# Designing a minibinder for CmtR

The target is the HTH-type transcriptional regulator CmtR from Actinomycetes.

Target sequence: MLTLAADIEVLARFGRALADPIRCRILLTLREAPAYPADLAEALQISRTRLSNHLACLRDCGLVVTVPDGRRSRYELADERLGHALDDLRAAVVAVDADRTCPDADEKECC

Starting binder sequence: GLEELYEEAERFLDALNEIGDESVEEAAEFIREFYREFRRRRGDSDLERLVMRFLDKAVALLDEGNDDDVFIEAHDFRKELRRLRNQ

A model of the two together, with the target as the first chain:
């Protein structure tokens, strides 16, 4: 039991990162394939500044990494197990709650 | 003093995000204007060096056509700014 406080903080950080629908869309898109920020912004129909700010947040939380590609940076999930975890979370949430209402999360909070 | 520069930097970053939401080209010009004005300062504080380091890097990225990484760098700059302020 030497790292319980650290495990709790990691889980809380993960939860804060996922509390934003745009960050969830980014993660699910990157689950399919690595992508450049400009292509992600276009695919998700959001401004480049909003996308870049969310990518920085996800990187800081340890959920995505950058892979240099010449003068550009490509983004991908930090670990393939995150993709599996996202799948499991999606399945569990759908199975449990068509009728539940969750309080609004504070959108300004980032990692 | 330095407290005013911290607040100026925060306002700059907020404005940069608002401008960049509408036009990356205008955001680039906004950064270059701030750079030109900030270069005239003669201070040598840790904060002034941090601001200058960000601006040098941001302009270099803009010159390379890497607009997206500019906003990543701005995010990192805000984090360092707040870390320095809270020491």
């Amino acid at each position: 039991m030497l790292t319980l406080a650290a495990d709790i903080e990691v889980l809380a950080r993960f939860g804060r990162a996922l509390a934003d629908p745009i960050r969830c869309r980014i993660l699910l898109t990157l689950r399919e394939a690595p992508a450049y920020p400009a292509d992600l912004a276009e695919a998700l129909q959001i401004s480049r500044t909003r996308l870049s700010n969310h990518l920085a947040c996800l990187r800081d939380c340890g959920l995505v990494v950058t892979v240099p590609d010449g003068r550009r940076s490509r983004y991908e999930l930090a670990d393939e197990r995150l993709g599996h975890a996202l799948d499991d979370l999606r399945a569990a949430v759908v199975a449990v709650d068509a009728d539940r209402t969750c309080p609004d999360a504070d959108e300004k909070e980032c990692c | 003093g330095l407290e005013e520069l911290y607040e100026e930097a925060e306002r700059f970053l907020d404005a940069l995000n608002e401008i960049g939401d509408e036009s990356v080209e205008e955001a680039a010009e906004f950064i270059r204007e701030f750079y030109r004005e900030f270069r005239r300062r003669r201070g040598d504080s840790d904060l002034e060096r941090l601001v200058m380091r960000f601006l040098d890097k941001a302009v270099a990225l803009l010159d390379e056509g890497n607009d997206d990484d500019v906003f990543i760098e701005a995010h990192d700059f805000r984090k360092e700014l707040r870390r320095l302020r809270n020491q």

All structures and binding outcomes described here are computed predictions, and none comes from a laboratory measurement.

## The contacts around target S52, N53 and A56

The first design makes the binder swap I72→M and leaves predicted binding about where it was. In the binder's fourth helix, I72 rests against target S52 and A56. The longer methionine also reaches target L55 and Y75, but the extra reach brings no evident benefit. The starting sequence remains the working design, the best so far and the basis for the next swap.

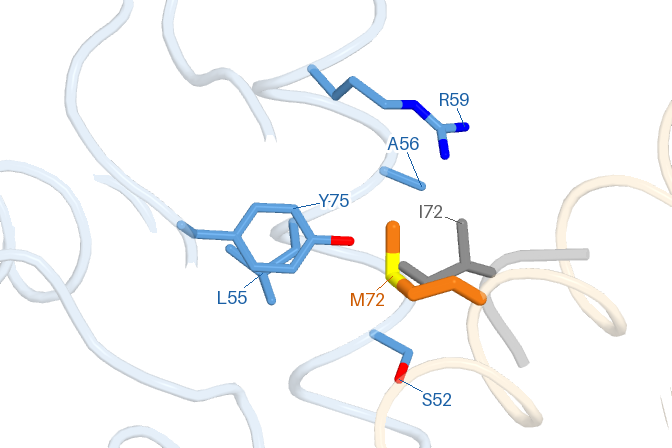
Binder I72→M beside target S52, L55, A56, R59 and Y75, with the old side chain in gray, the new one in orange and target residues in blue. Each close-up shows one of several predicted models, with close polar atoms joined by dashes; the text counts only contacts that most of the models share.

Swapping N17→Q, in the binder's first helix, has no appreciable effect on predicted binding. Asparagine only grazes target T49 and N53, and glutamine, one methylene longer, grazes these and target R50. Neither amide makes a firm contact, and the working design keeps N17.

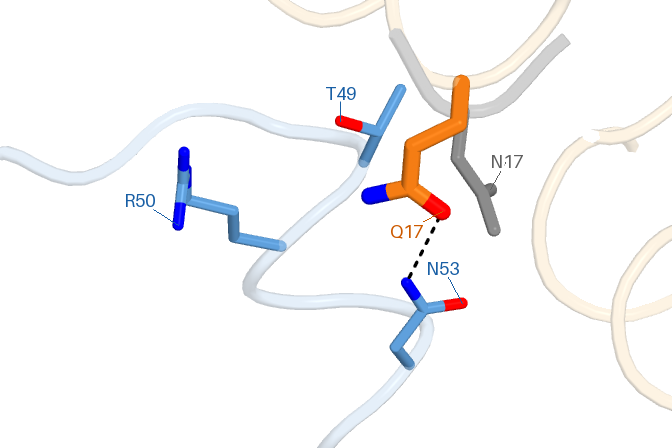
Binder N17→Q near target T49, R50 and N53.

The next design carries H75→Y in the fourth helix and is predicted to boost binding. Histidine lies against target A56, whereas tyrosine spans target N53 as well. The larger ring probably covers more of the target helix. Tyrosine enters the working design.

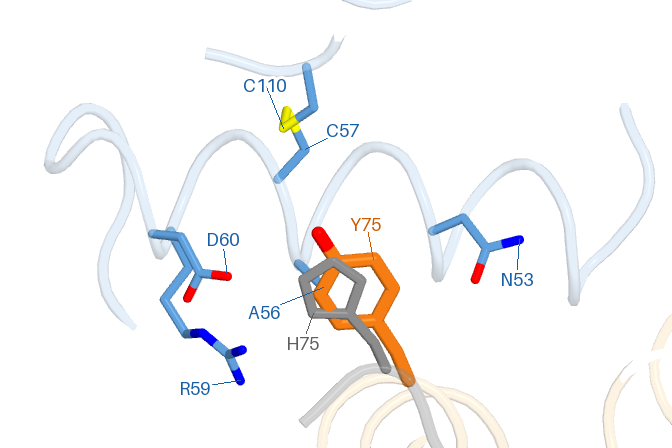
Binder H75→Y with target N53, A56, C57, R59, D60 and C110.

One helical turn away, F71→I is predicted to boost binding and is carried forward. Phenylalanine contacts target T49, while isoleucine contacts both T49 and S52. Elsewhere, binder N17 gains a hydrogen bond to target N53, binder V24 leaves target R48, and binder D68 loses its hydrogen bond to the backbone of target A38. The smaller, branched side chain may let the helices settle differently, so the gain need not be purely local.

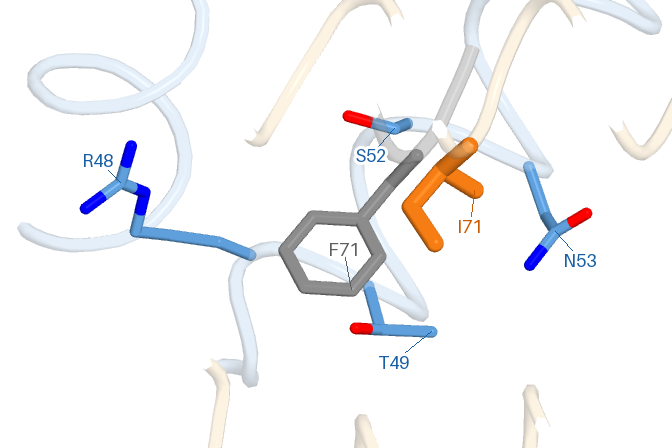
Binder F71→I among target R48, T49, S52 and N53.

## The flanks at target R59 and R48

With D76→T, the design is predicted to diminish binding sharply. Binder D76, in the fourth helix, forms a salt bridge with target R59, although it also sits near the like charge of target D60. The threonine variant cannot be placed reliably on the target, so its contacts are unknown. Since threonine is neutral, a reasonable inference is that the salt bridge is worth more than relief from the repulsion. D76 stays.

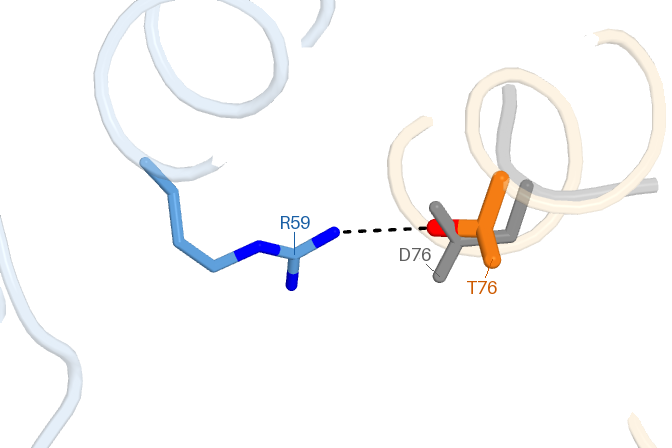
Binder D76→T beside target R59.

Near the start of the same helix, D67→I is predicted to boost binding. Both side chains merely brush target R48, so their own contacts do not explain the result. The neighboring binder D68 gains a backbone hydrogen bond to target S52, which may reflect a small local adjustment. I67 joins the working design.

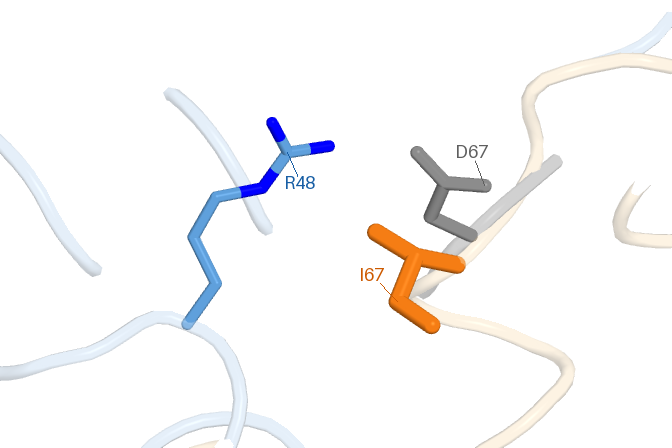
Binder D67→I near target R48.

## The target helix from T49 to A56

Combining N17→Q with I72→M is predicted to diminish binding greatly. Glutamine preserves the hydrogen bond that binder N17 makes to target N53 and adds contact with target T49. Methionine retains target S52 and A56 and extends to L55, R59 and Y75. However, the backbone hydrogen bond between binder D68 and target S52 disappears. More contacts evidently need not mean a better fit. This design cannot assign the loss to either swap, and neither is kept.

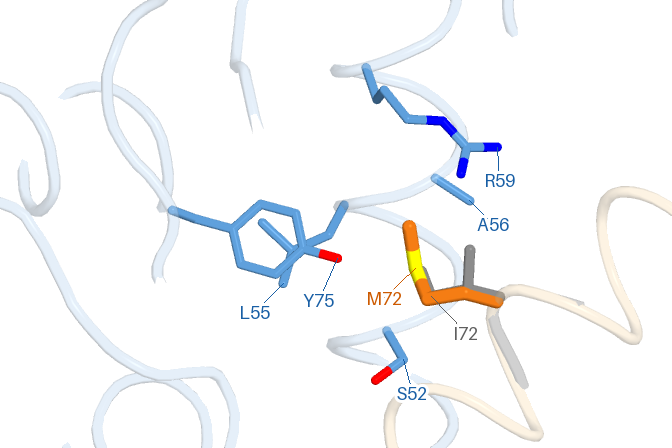
Binder I72→M with target S52, L55, A56, R59 and Y75.

Made alone in the working design, N17→Q is predicted to diminish binding steeply. The hydrogen bond to target N53 gives way to glancing contacts with target T49, R50 and N53. The same swap is neutral in the starting sequence, where N17 has no such bond to lose, which suggests that side-chain length matters once this position is engaged. N17 is retained.

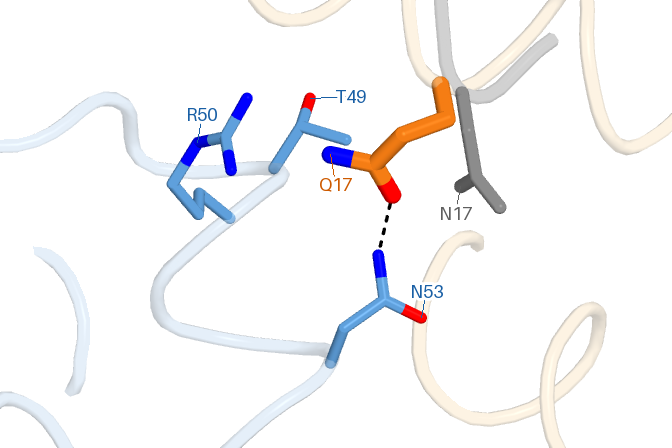
Binder N17→Q alongside target T49, R50 and N53.

## The target's R71 loop and C57 patch

A design pairing E64→I with Y75→W is predicted to boost binding. In the binder's third helix, E64 hardly reaches target R71, whereas isoleucine settles against it, plausibly using the nonpolar stretch of the arginine side chain. Binder Y75, which by now lies on target A56 and C57, becomes a tryptophan that also covers target N53 and C110 and hydrogen-bonds to target D60. An indole suits such a mixed patch because it offers both a broad face and an NH donor. Binder N17 also gains contact with target T49. Both swaps enter the working design, and their contributions cannot be separated.

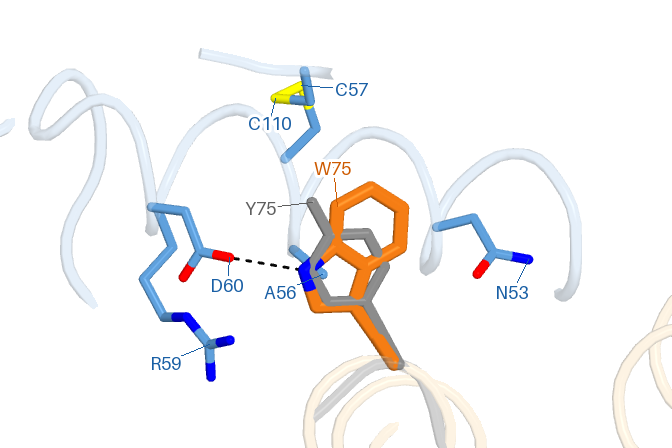
Binder Y75→W with target N53, A56, C57, R59, D60 and C110.

## The polar stretch from target S47 to N53

In this new setting, N17→Q is predicted to diminish binding by a wide margin. Asparagine lies against target T49 and hydrogen-bonds to target N53, while glutamine only skims both. Binder I71 also loses target N53, and binder W75 loses target C110. One extra methylene thus appears to disturb the seating of the fourth helix too, and the swap is dropped.

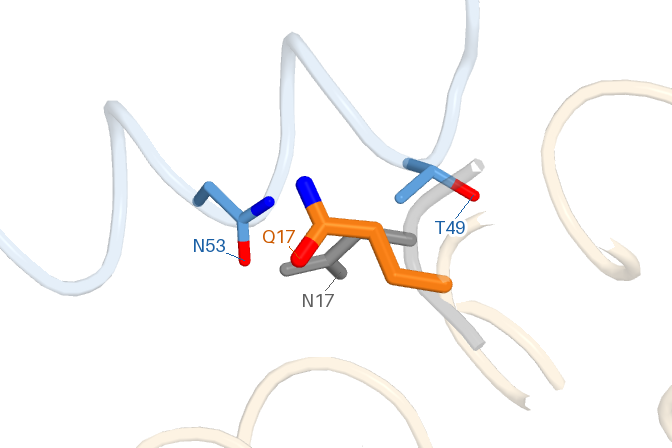
Binder N17→Q next to target T49 and N53.

Predicted binding holds roughly steady with the reversal I71→F. Isoleucine contacts target T49, S52 and N53, and phenylalanine keeps the first two. The ring now reaches S52, as it does not in the starting complex, which may be why isoleucine's earlier advantage fades. The working design keeps I71.

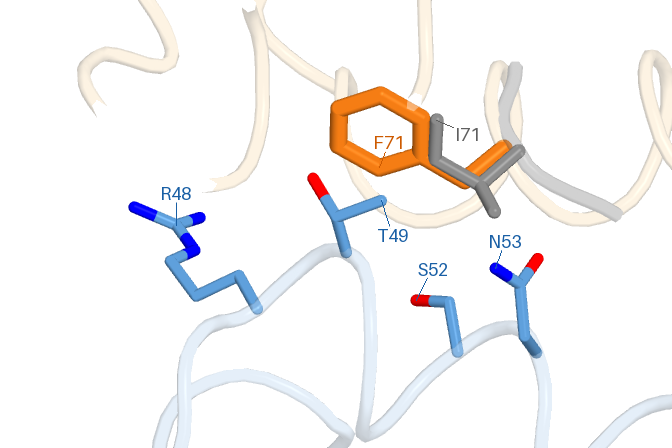
Binder I71→F among target R48, T49, S52 and N53.

The first-helix swap D21→Y is predicted to diminish binding substantially. Aspartate hydrogen-bonds to target S47 and lies against target R50, whereas tyrosine trades both for contact with target T49. Binder N17 loses its packing against T49, and binder I71 parts from target N53. A compact carboxylate seems better suited than a bulky ring to this spot beside a hydroxyl and an arginine, and D21 remains.

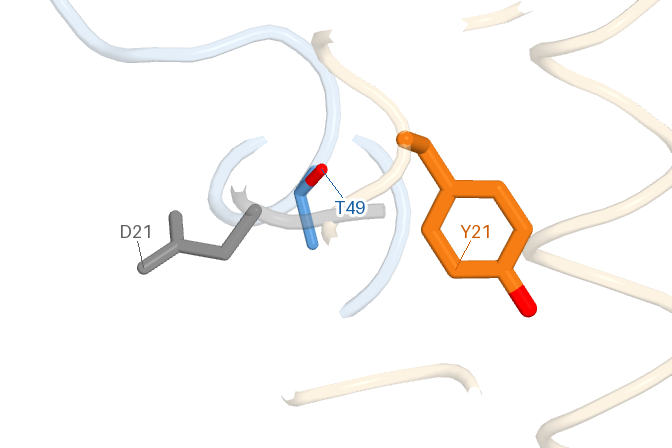
Binder D21→Y near target T49, with the old binder superimposed on the new pose.

## The fourth helix opposite target R48 and D60

Introducing D68→P is predicted to diminish binding severely. Binder D68 rests on target P37 and forms a salt bridge with target R48. No dependable arrangement emerges for the variant. Proline removes the charge, restricts the backbone and lacks an amide hydrogen, and any of these could contribute. The swap is set aside.

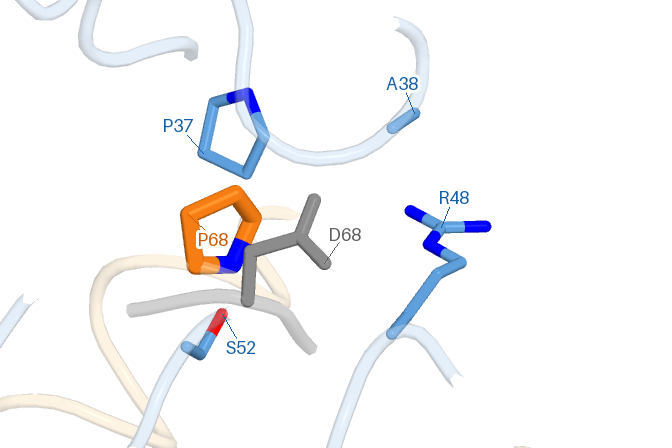
Binder D68→P with target P37, A38, R48 and S52, the variant overlaid on the earlier design's pose.

The design with W75→R is predicted to diminish binding strongly. Tryptophan covers target N53, A56, C57 and C110 and hydrogen-bonds to target D60. Arginine could in principle pair with D60, but the variant's position on the target is uncertain. A flexible, charged chain probably cannot replace the broad ring, and W75 stays.

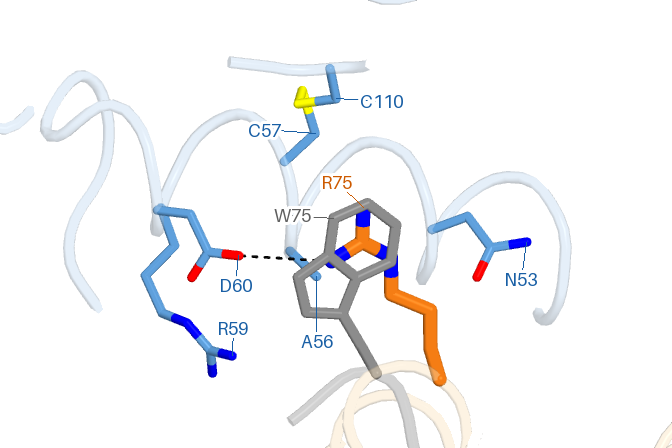
Binder W75→R beside target N53, A56, C57, R59, D60 and C110.

At the same position, W75→T is predicted to diminish binding greatly, and it is not adopted. This complex is also too uncertain for its contacts to be read. Threonine can donate a hydrogen bond, but it is likely too short to span the patch that tryptophan covers.

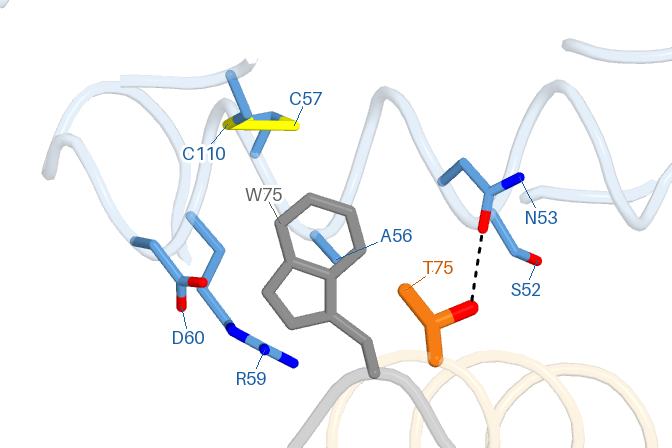
Binder W75→T with target S52, N53, A56, C57, R59, D60 and C110.

The charge reversal D68→R is predicted to diminish binding sharply. It replaces the acidic partner of target R48 with a longer, positive side chain, and no trustworthy placement results. Repulsion is plausible, but the simplest inference covering both proline and arginine is that the salt bridge matters. The working design keeps D68.

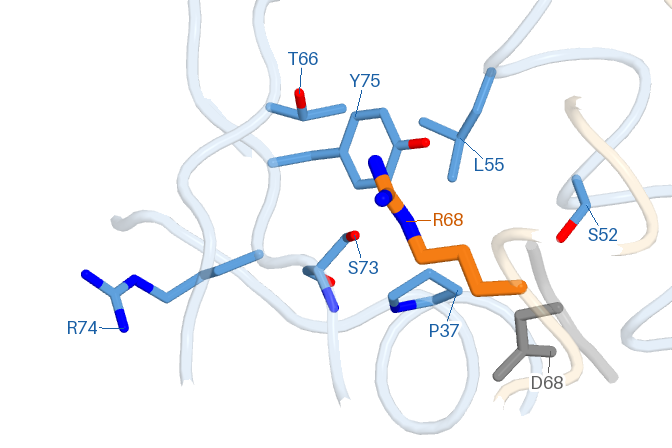
Binder D68→R with target P37, S52, L55, T66, S73, R74 and Y75, the variant overlaid on the earlier design's pose.

## The whole interface

The best design carries E64→I, D67→I, F71→I and H75→W, the last by way of tyrosine. Together these swaps are predicted to boost binding greatly over the start, and the interface is modelled with confidence.

Final binder sequence: GLEELYEEAERFLDALNEIGDESVEEAAEFIREFYREFRRRRGDSDLERLVMRFLDKAVALLDIGNIDDVIIEAWDFRKELRRLRNQ

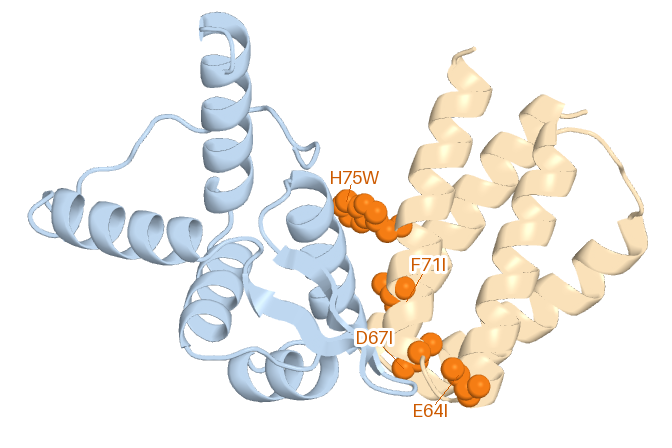
The final complex, with the target in pale blue, the binder in pale orange and side chains that differ from the start as orange spheres.

The predictions favor a binder whose fourth helix lays nonpolar side chains along the target helix from T49 to C57. Binder position 75 does best with a large aromatic ring, position 71 with isoleucine or, in the later setting, phenylalanine, and position 72 needs nothing longer than isoleucine. Isoleucine is also favored at 67, for unclear reasons, and at 64 against target R71, although that swap is tested only together with W75.

Polar contacts frame this center. The predictions favor aspartates at binder positions 68 and 76, opposite target R48 and R59, and short hydrogen-bonding side chains at 17 and 21, opposite target N53 and S47. Other modelled links go untested by swaps: binder G20 to target T49, binder N66 to the backbone of target R71, binder D69 to target S73, and binder K79 to target D60. The changes to avoid, on these predictions, are removing the acid at binder position 68 or 76, lengthening N17 once it is engaged, placing a bulky ring at 21, and exchanging the ring at 75 for a small or positively charged side chain.